Q: The target is a glutaredoxin family protein from Fundidesulfovibrio.

Target sequence: MSKSVKVYALSTCIHCKHCKEYLDQRGQEYDCVYVDRLAGEERNQVLSEIRKVNPGLSFPTVLVDSTVIIGFNKEELDKALEA

Starting binder: GYSDEELMRILEEDPLFSKAAGYLQLEILDVFDKNGGKVSEEFIRERAYYYVRMYMRRVKSKFLRRLVRKYIKRIVDIIVARLLRLLRRLKASQ

The predicted pose of the binder on its target:
Amino acid sequence: MSKSVKVYALSTCIHCKHCKEYLDQRGQEYDCVYVDRLAGEERNQVLSEIRKVNPGLSFPTVLVDSTVIIGFNKEELDKALEA
Amino acid sequence: GYSDEELMRILEEDPLFSKAAGYLQLEILDVFDKNGGKVSEEFIRERAYYYVRMYMRRVKSKFLRRLVRKYIKRIVDIIVARLLRLLRRLKASQ
């Protein structure tokens, strides 16, 4: 019921926009981190953390609790949110 | 043809293109930060061509490959303009 959802995004990415719109439509609370709005060392640290779970470093990268979902994948999001 | 918005919307719907655009953006931001908030338009344009050409080589869709080949200069012009606007906003907010 109470899933922890974090979205790593670029503010310029249409797939990130679609992902957020879907989560909004679903009524799911989430934290969004816009990596391209971070500066210098902070951005590099966040990118390093993303690479640990998504070596290809693509956006969005979504964490639902401990489940990693690469890209906007509605089916995988539904599955993780409903587990 | 295609309007600028249509052209970029078609390309950006392909996750491979979005990934390349993201890499480009992050590279330019890294250079911007490391060079005291300075990145030349010429450098941005050269890197944009690099990533768009790599996309063209890797994309499987014949339609998308032909679209990029036909409009590469225009696509790069749009990308460069967008990145320059992003950098100007970052400077203004600092």
């Amino acid at each position: 019921m109470s899933k922890s959802v974090k979205v790593y995004a670029l503010s310029t990415c249409i797939h990130c926009k679609h992902c957020k719109e879907y989560l909004d439509q679903r009524g799911q609370e989430y934290d969004c981190v816009y990596v391209d709005r971070l500066a210098g060392e902070e951005r590099n640290q966040v990118l390093s953390e993303i690479r640990k779970v998504n070596p290809g470093l693509s956006f969005p990268t979504v964490l639902v609790d401990s489940t990693v979902i690469i890209g906007f994948n509605k089916e995988e999001l539904d599955k993780a949110l409903e587990a | 043809g295609y309007s600028d918005e249509e052209l970029m919307r078609i390309l950006e719907e392909d996750p491979l293109f979005s990934k390349a655009a993201g890499y480009l953006q992050l590279e330019i931001l890294d250079v911007f930060d490391k060079n005291g908030g300075k990145v030349s338009e010429e450098f941005i344009r050269e890197r944009a061509y690099y990533y768009v050409r790599m996309y063209m080589r890797r994309v499987k869709s014949k339609f998308l490959r032909r679209l990029v080949r036909k409009y590469i200069k225009r696509i790069v012009d749009i990308i460069v303009a967008r990145l320059l606007r992003l950098l100007r906003r970052l400077k203004a907010s600092q």

A: All structures and binding effects here are computed, not measured.

Q: The first mutant carries E12R, Y23L, Q25M and L29S. The original residues hydrogen-bond to the target: Glu12 to His15, Tyr23 to Gly56, Gln25 to Thr12 and Asp36, and Leu29, through backbone, to Arg43. What happens?

A: It is far less likely to bind, by the model, and has no reliable placement. Lost side-chain hydrogen bonds may contribute.

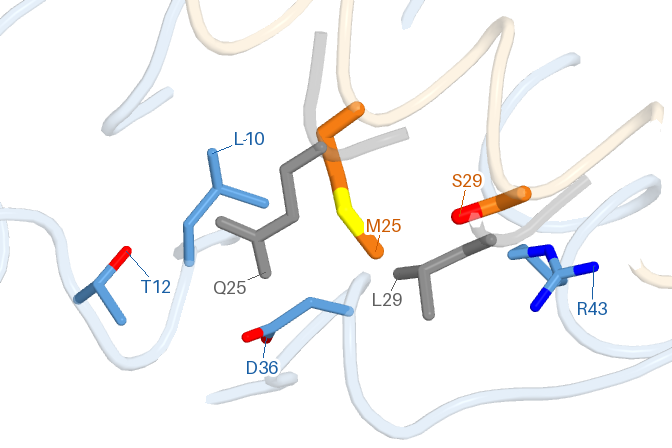
Q25M and L29S, with old side chains gray, new ones orange, and target Leu10, Thr12, Asp36 and Arg43 blue. Each close-up shows one of several predicted models, with close polar atoms joined by dashes; only those that persist from model to model count as bonds in the text.

Q: What about Q25T, shortening that partner of target Thr12 and Asp36, with R89Y at a helix 4 position lacking steady contact?

A: Predicted binding is weaker. Tyr89 meets target Arg37, but Thr25 only grazes Asp36, probably too short for glutamine's hydrogen bonds.

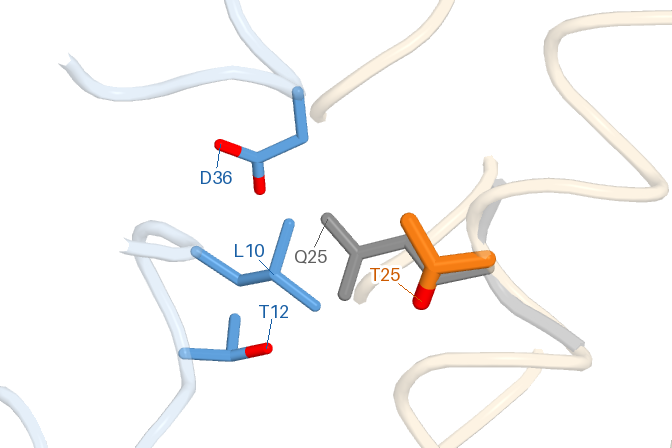
Q25T beside target Leu10, Thr12 and Asp36.

Q: E12R and D30N remove binder acids, one backbone-bonded to target His15, the other skimming Arg43 and Asn44. The result?

A: The pair is predicted to be very harmful. Asn30 sits much as before, while binder positions 12 and 13 lose their bonds to target His15, suggesting helix 1 shifts.

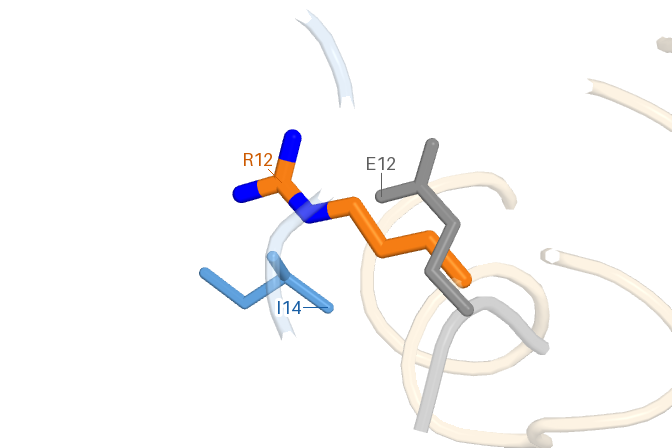
E12R near target Ile14.

Q: And E12H, E13L, K19Y and L29V, where the binder meets target His15, Ser58, Asp36 and Arg43?

A: Binding becomes much less likely, by the model. No dependable arrangement emerges to show why.

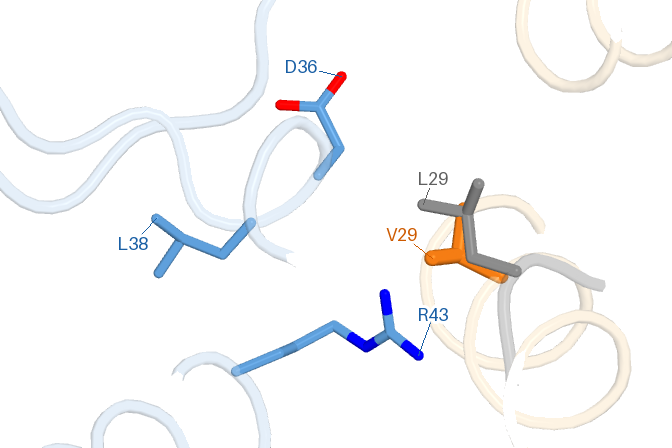
L29V with target Asp36, Leu38 and Arg43.

Q: Binder Asp33 forms a salt bridge with target Arg43. How does D33E fare with Y23R, Q25A and L29W, which alter partners of target Gly56, Thr12 and Asp36?

A: This mutant is predicted to bind far more weakly, without a settled position. Lost hydrogen bonds or tryptophan's bulk could be responsible.

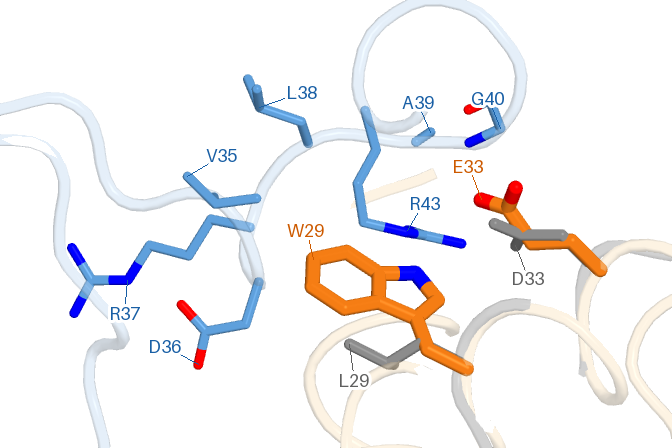
L29W and D33E laid onto the earlier pose, near target Asp36, Gly40 and Arg43.

Q: Next come D14N, S18T, K19P and Y23F. The first two sites touch target His15, the others Ser58, Gly56 and Leu57.

A: The model finds binding far less likely and the complex uncertain. Proline may distort helix 2, and phenylalanine lacks tyrosine's hydrogen-bonding hydroxyl.

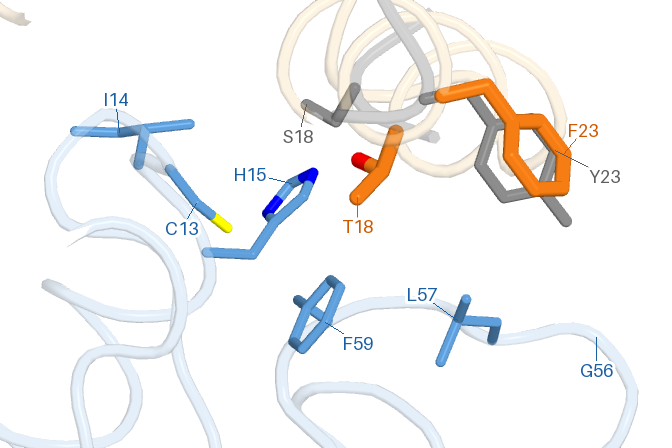
S18T and Y23F with target His15, Gly56 and Leu57.

Q: What of D14N, K19R, L29F and D30P, at sites beside target His15, Ser58, Asp36 and Arg43?

A: They are predicted to be very harmful, leaving no clear docking. Again, proline may disrupt helix 2.

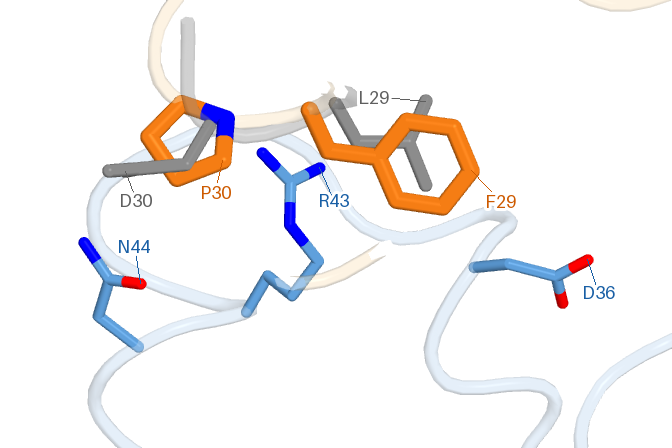
L29F and D30P overlaid on the earlier pose, with target Asp36, Arg43 and Asn44.

Q: Binder Leu26 rests against target Leu10 and Phe59. Suppose L26W joins E13T, Y23F and D33E, which change partners of target His15, Gly56 and Arg43?

A: Much weaker binding is expected, with no trustworthy pose. Tryptophan may be too large for that hydrophobic patch.

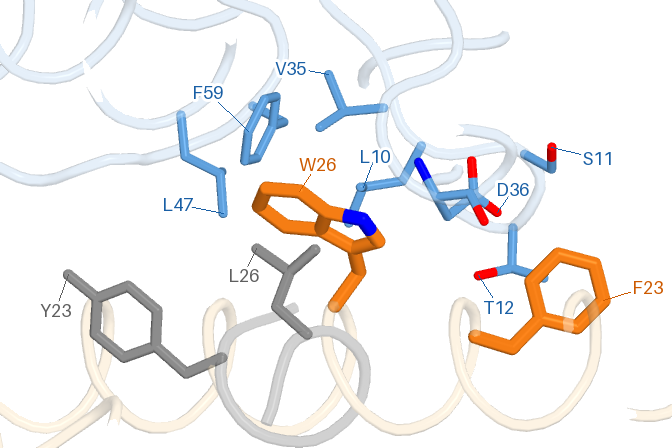
L26W and Y23F with target Leu10, Leu47 and Phe59.

Q: How about E12T, E13H, K19L and D33F, replacing contacts with target His15, Ser58 and Arg43?

A: This one is far less likely to bind, by the model, which cannot place it reliably. Losing the salt bridge is one plausible cause.

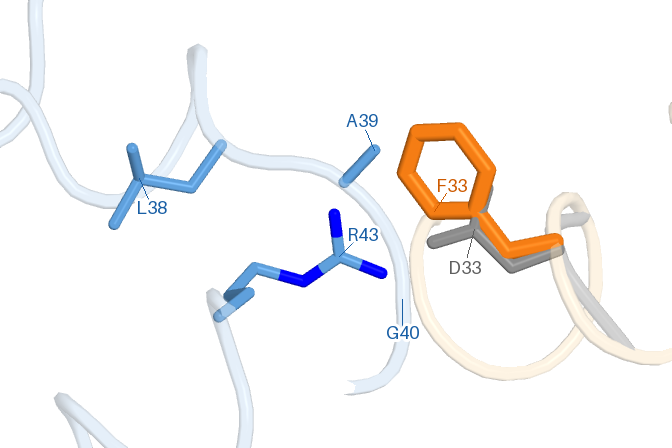
D33F laid onto the earlier pose, beside target Gly40 and Arg43.

Q: Now P15F, G22Q, R82Q and L86V. Pro15 lies against target His15, Gly22 grazes target Leu10, and the other two lack steady contacts.

A: The mutant is predicted to bind more tightly and becomes the incumbent. Gln22 nestles against target Leu10 and Phe59 and hydrogen-bonds to the latter's backbone, plausibly filling space glycine leaves empty. Gln82 reaches target Thr12, Val86 makes slight contact and Phe15 none that lasts. No replacement can be credited alone.

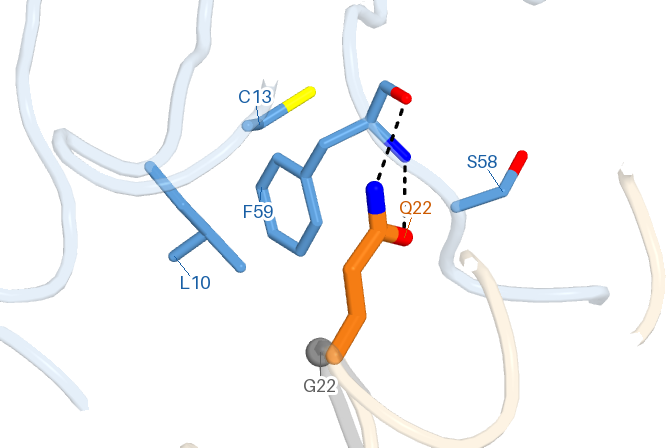
G22Q among target Leu10, Cys13, Ser58 and Phe59.

Q: From there, what do E13K and V86I do? Glu13 brushes target His15 and His18; Val86 brushes target Ser11, Thr12 and Asp36.

A: Modelled binding is much weaker. Ile86 presses against target Thr12 while binder Gln25 and Gln82 lose their packing there, which suggests crowding.

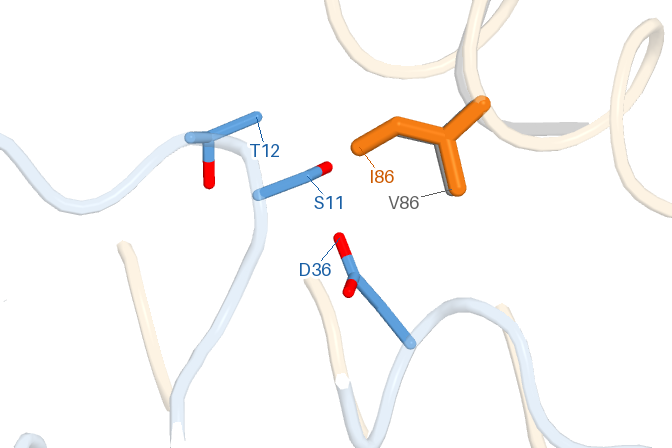
V86I beside target Ser11, Thr12 and Asp36.

Q: And D30N, Q82L, R89K and L90F? Asp30 skims target Arg43, Gln82 meets target Thr12, and the other two lean on target Arg37.

A: The set is predicted to be harmful. Phe90 spreads over target Arg37, Leu38 and Ala39, but Leu82 and Lys89 disengage and binder Leu26 and Leu29 lose some packing, perhaps outweighing that gain.

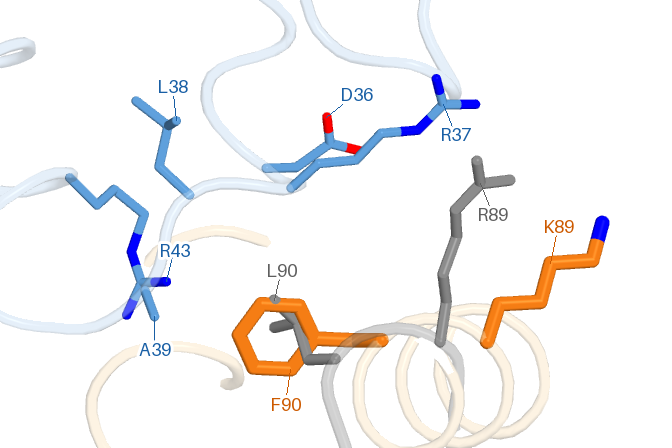
L90F and R89K near target Arg37, Leu38 and Ala39.

Q: What follows from S18Y, Q22M, Q25E and V86N? Ser18 grazes target His15, the glutamines bond to target Phe59, Thr12 and Asp36, and Val86 borders the last two.

A: Binding is far less likely, by the model. Tyr18 now bonds to target Phe59's backbone, Glu25 keeps the Thr12 bond, and Asn86 stays peripheral. Met22 still packs but loses glutamine's hydrogen bond, a possible cost.

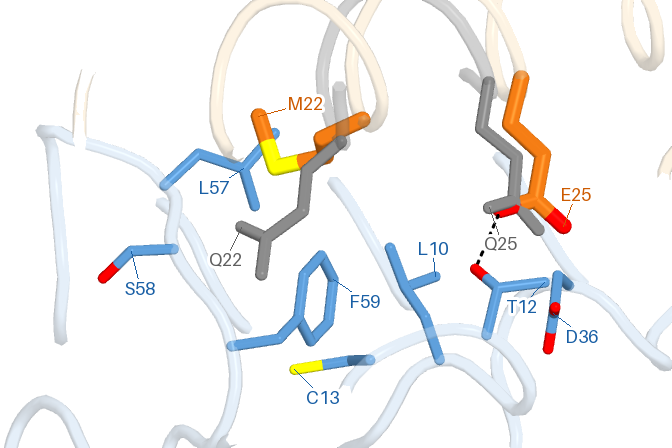
Q22M and Q25E with target Leu10, Thr12, Asp36 and Phe59.

Q: What if Q25E, at that partner of target Thr12 and Asp36, comes with L11V, whose site lacks steady contact?

A: The pair is predicted to be helpful, giving a new incumbent. Glu25 lies against target Leu10, Thr12 and Asp36, still bonding to Thr12. Val11 stays off the interface, while binder Glu13 gains a bond to target His18. These gains may offset the like charges of Glu25 and target Asp36.

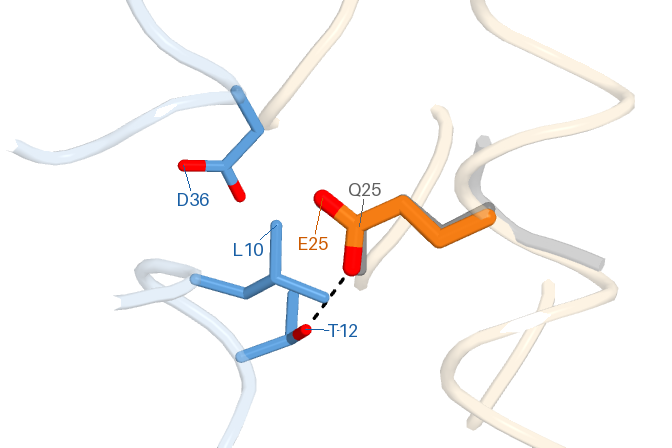
Q25E beside target Leu10, Thr12 and Asp36.

Q: Then E13L, K19S, Q22M and R89S? The old residues touch target His18, Ser58 (faintly), Phe59 and Arg37, respectively.

A: Much weaker binding is predicted. Leu13, Ser19 and Ser89 hold no steady contact, and Met22 again packs without bonding to target Phe59. The lost hydrogen bonds probably matter.

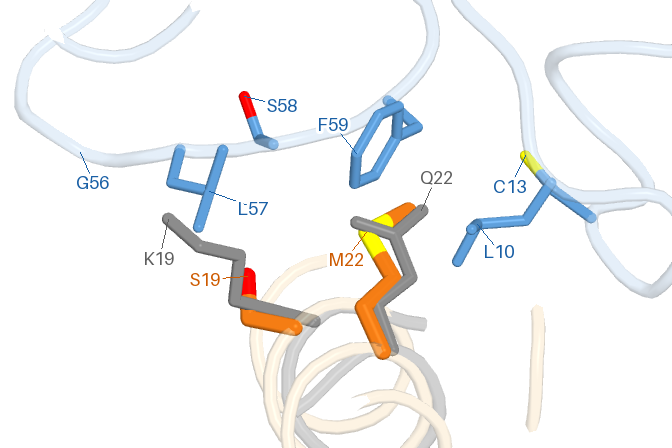
Q22M and K19S with target Leu10, Ser58 and Phe59.

Q: Binder Glu12 has a backbone bond with target His15, and Arg89 lies against target Arg37. What about E12Y and R89K?

A: Together they are predicted to be very harmful. Tyr12 disengages and Glu13 loses target His18, so helix 1 may loosen. Lys89 remains near target Arg37's like charge without the packing.

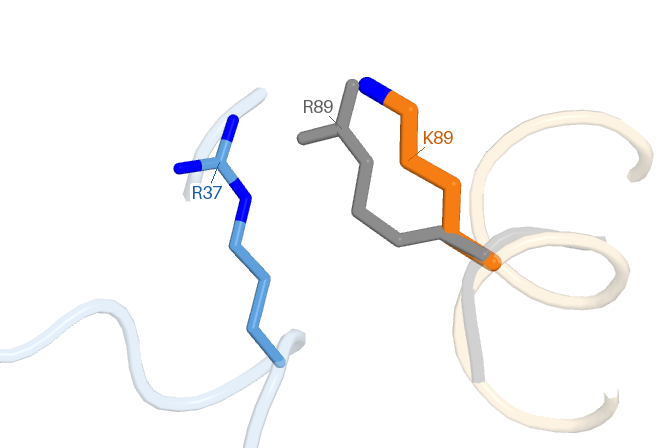
R89K beside target Arg37.

Q: How do F15H, S18L, K19V and D33K fare? Phe15 now rests on target His15, Ser18 and Lys19 graze the target, and Asp33 pairs with its Arg43.

A: The model makes binding far less likely and finds no convincing pose. Lys33 would presumably repel target Arg43.

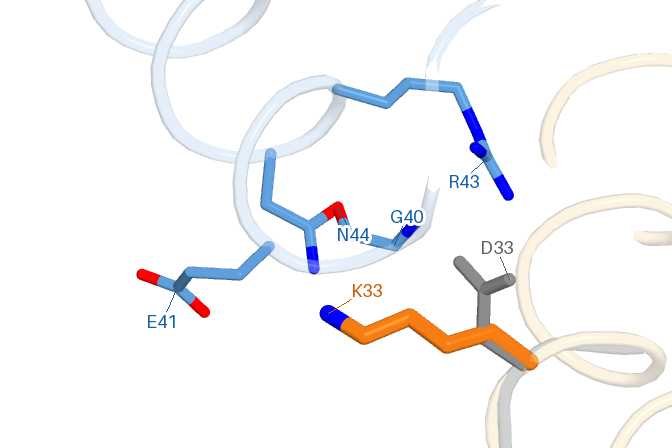
D33K overlaid on the earlier pose, near target Gly40, Glu41, Arg43 and Asn44.

Q: And E25W with R89Y, putting aromatics where the binder meets target Leu10, Thr12, Asp36 and Arg37?

A: Predicted binding weakens greatly, and the placement is uncertain. Tryptophan may not fit where glutamate does.

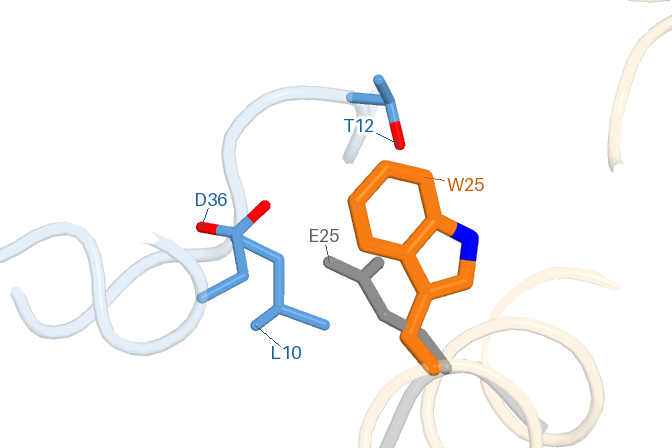
E25W with target Leu10, Thr12 and Asp36.

Q: What about E25Q and V86I, both at sites touching target Asp36?

A: This mutant is predicted to bind far more weakly, although Gln25 bonds to target Thr12 and Asp36 and Ile86 still brushes them. The contacts don't explain the drop.

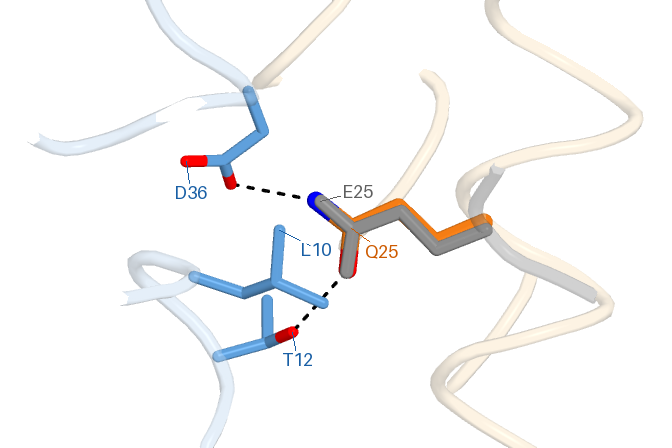
E25Q beside target Leu10, Thr12 and Asp36.

Q: Which design is best overall?

A: The incumbent with L11V, P15F, G22Q, Q25E, R82Q and L86V. By the model, it is far more likely to bind than the start, and its interface is confidently placed.

Final binder: GYSDEELMRIVEEDFLFSKAAQYLELEILDVFDKNGGKVSEEFIRERAYYYVRMYMRRVKSKFLRRLVRKYIKRIVDIIVAQLLRVLRRLKASQ

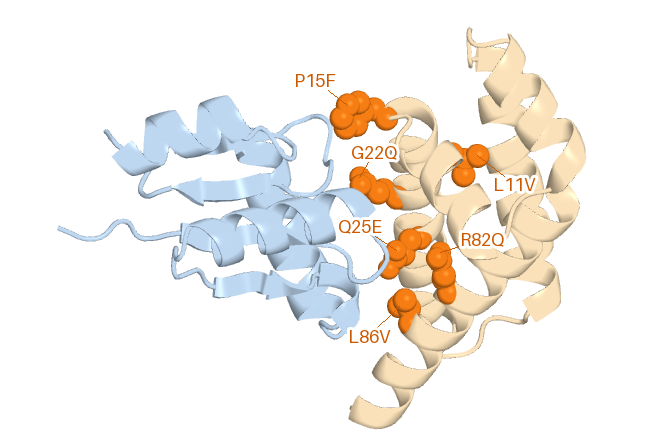
The final complex, with the target pale blue, the binder pale orange and side chains that differ from the start as orange spheres.

Q: What does this target want from a binder?

A: The predictions favor an interface carried by helix 2. There, Gln22 combines packing with a bond to target Phe59's backbone, Tyr23 bonds to target Gly56, and Glu25 is long and polar enough to bond to target Thr12. Medium-sized hydrophobic side chains suit position 26, against target Leu47 and Leu57, and position 29, against target Asp36 and Arg43. Acidic Asp33 complements that arginine.

On the flanks, they favor keeping Glu12, Glu13 and Phe15 by target His15 and His18, small Val86 by target Asp36, and Arg89 and Leu90 by target Arg37. They disfavor prolines at binder positions 19 and 30, methionine at 22, tryptophan at 25, 26 or 29, isoleucine at 86, and replacing Glu12 or Asp33. Since every mutant combines replacements, each of these preferences is an inference.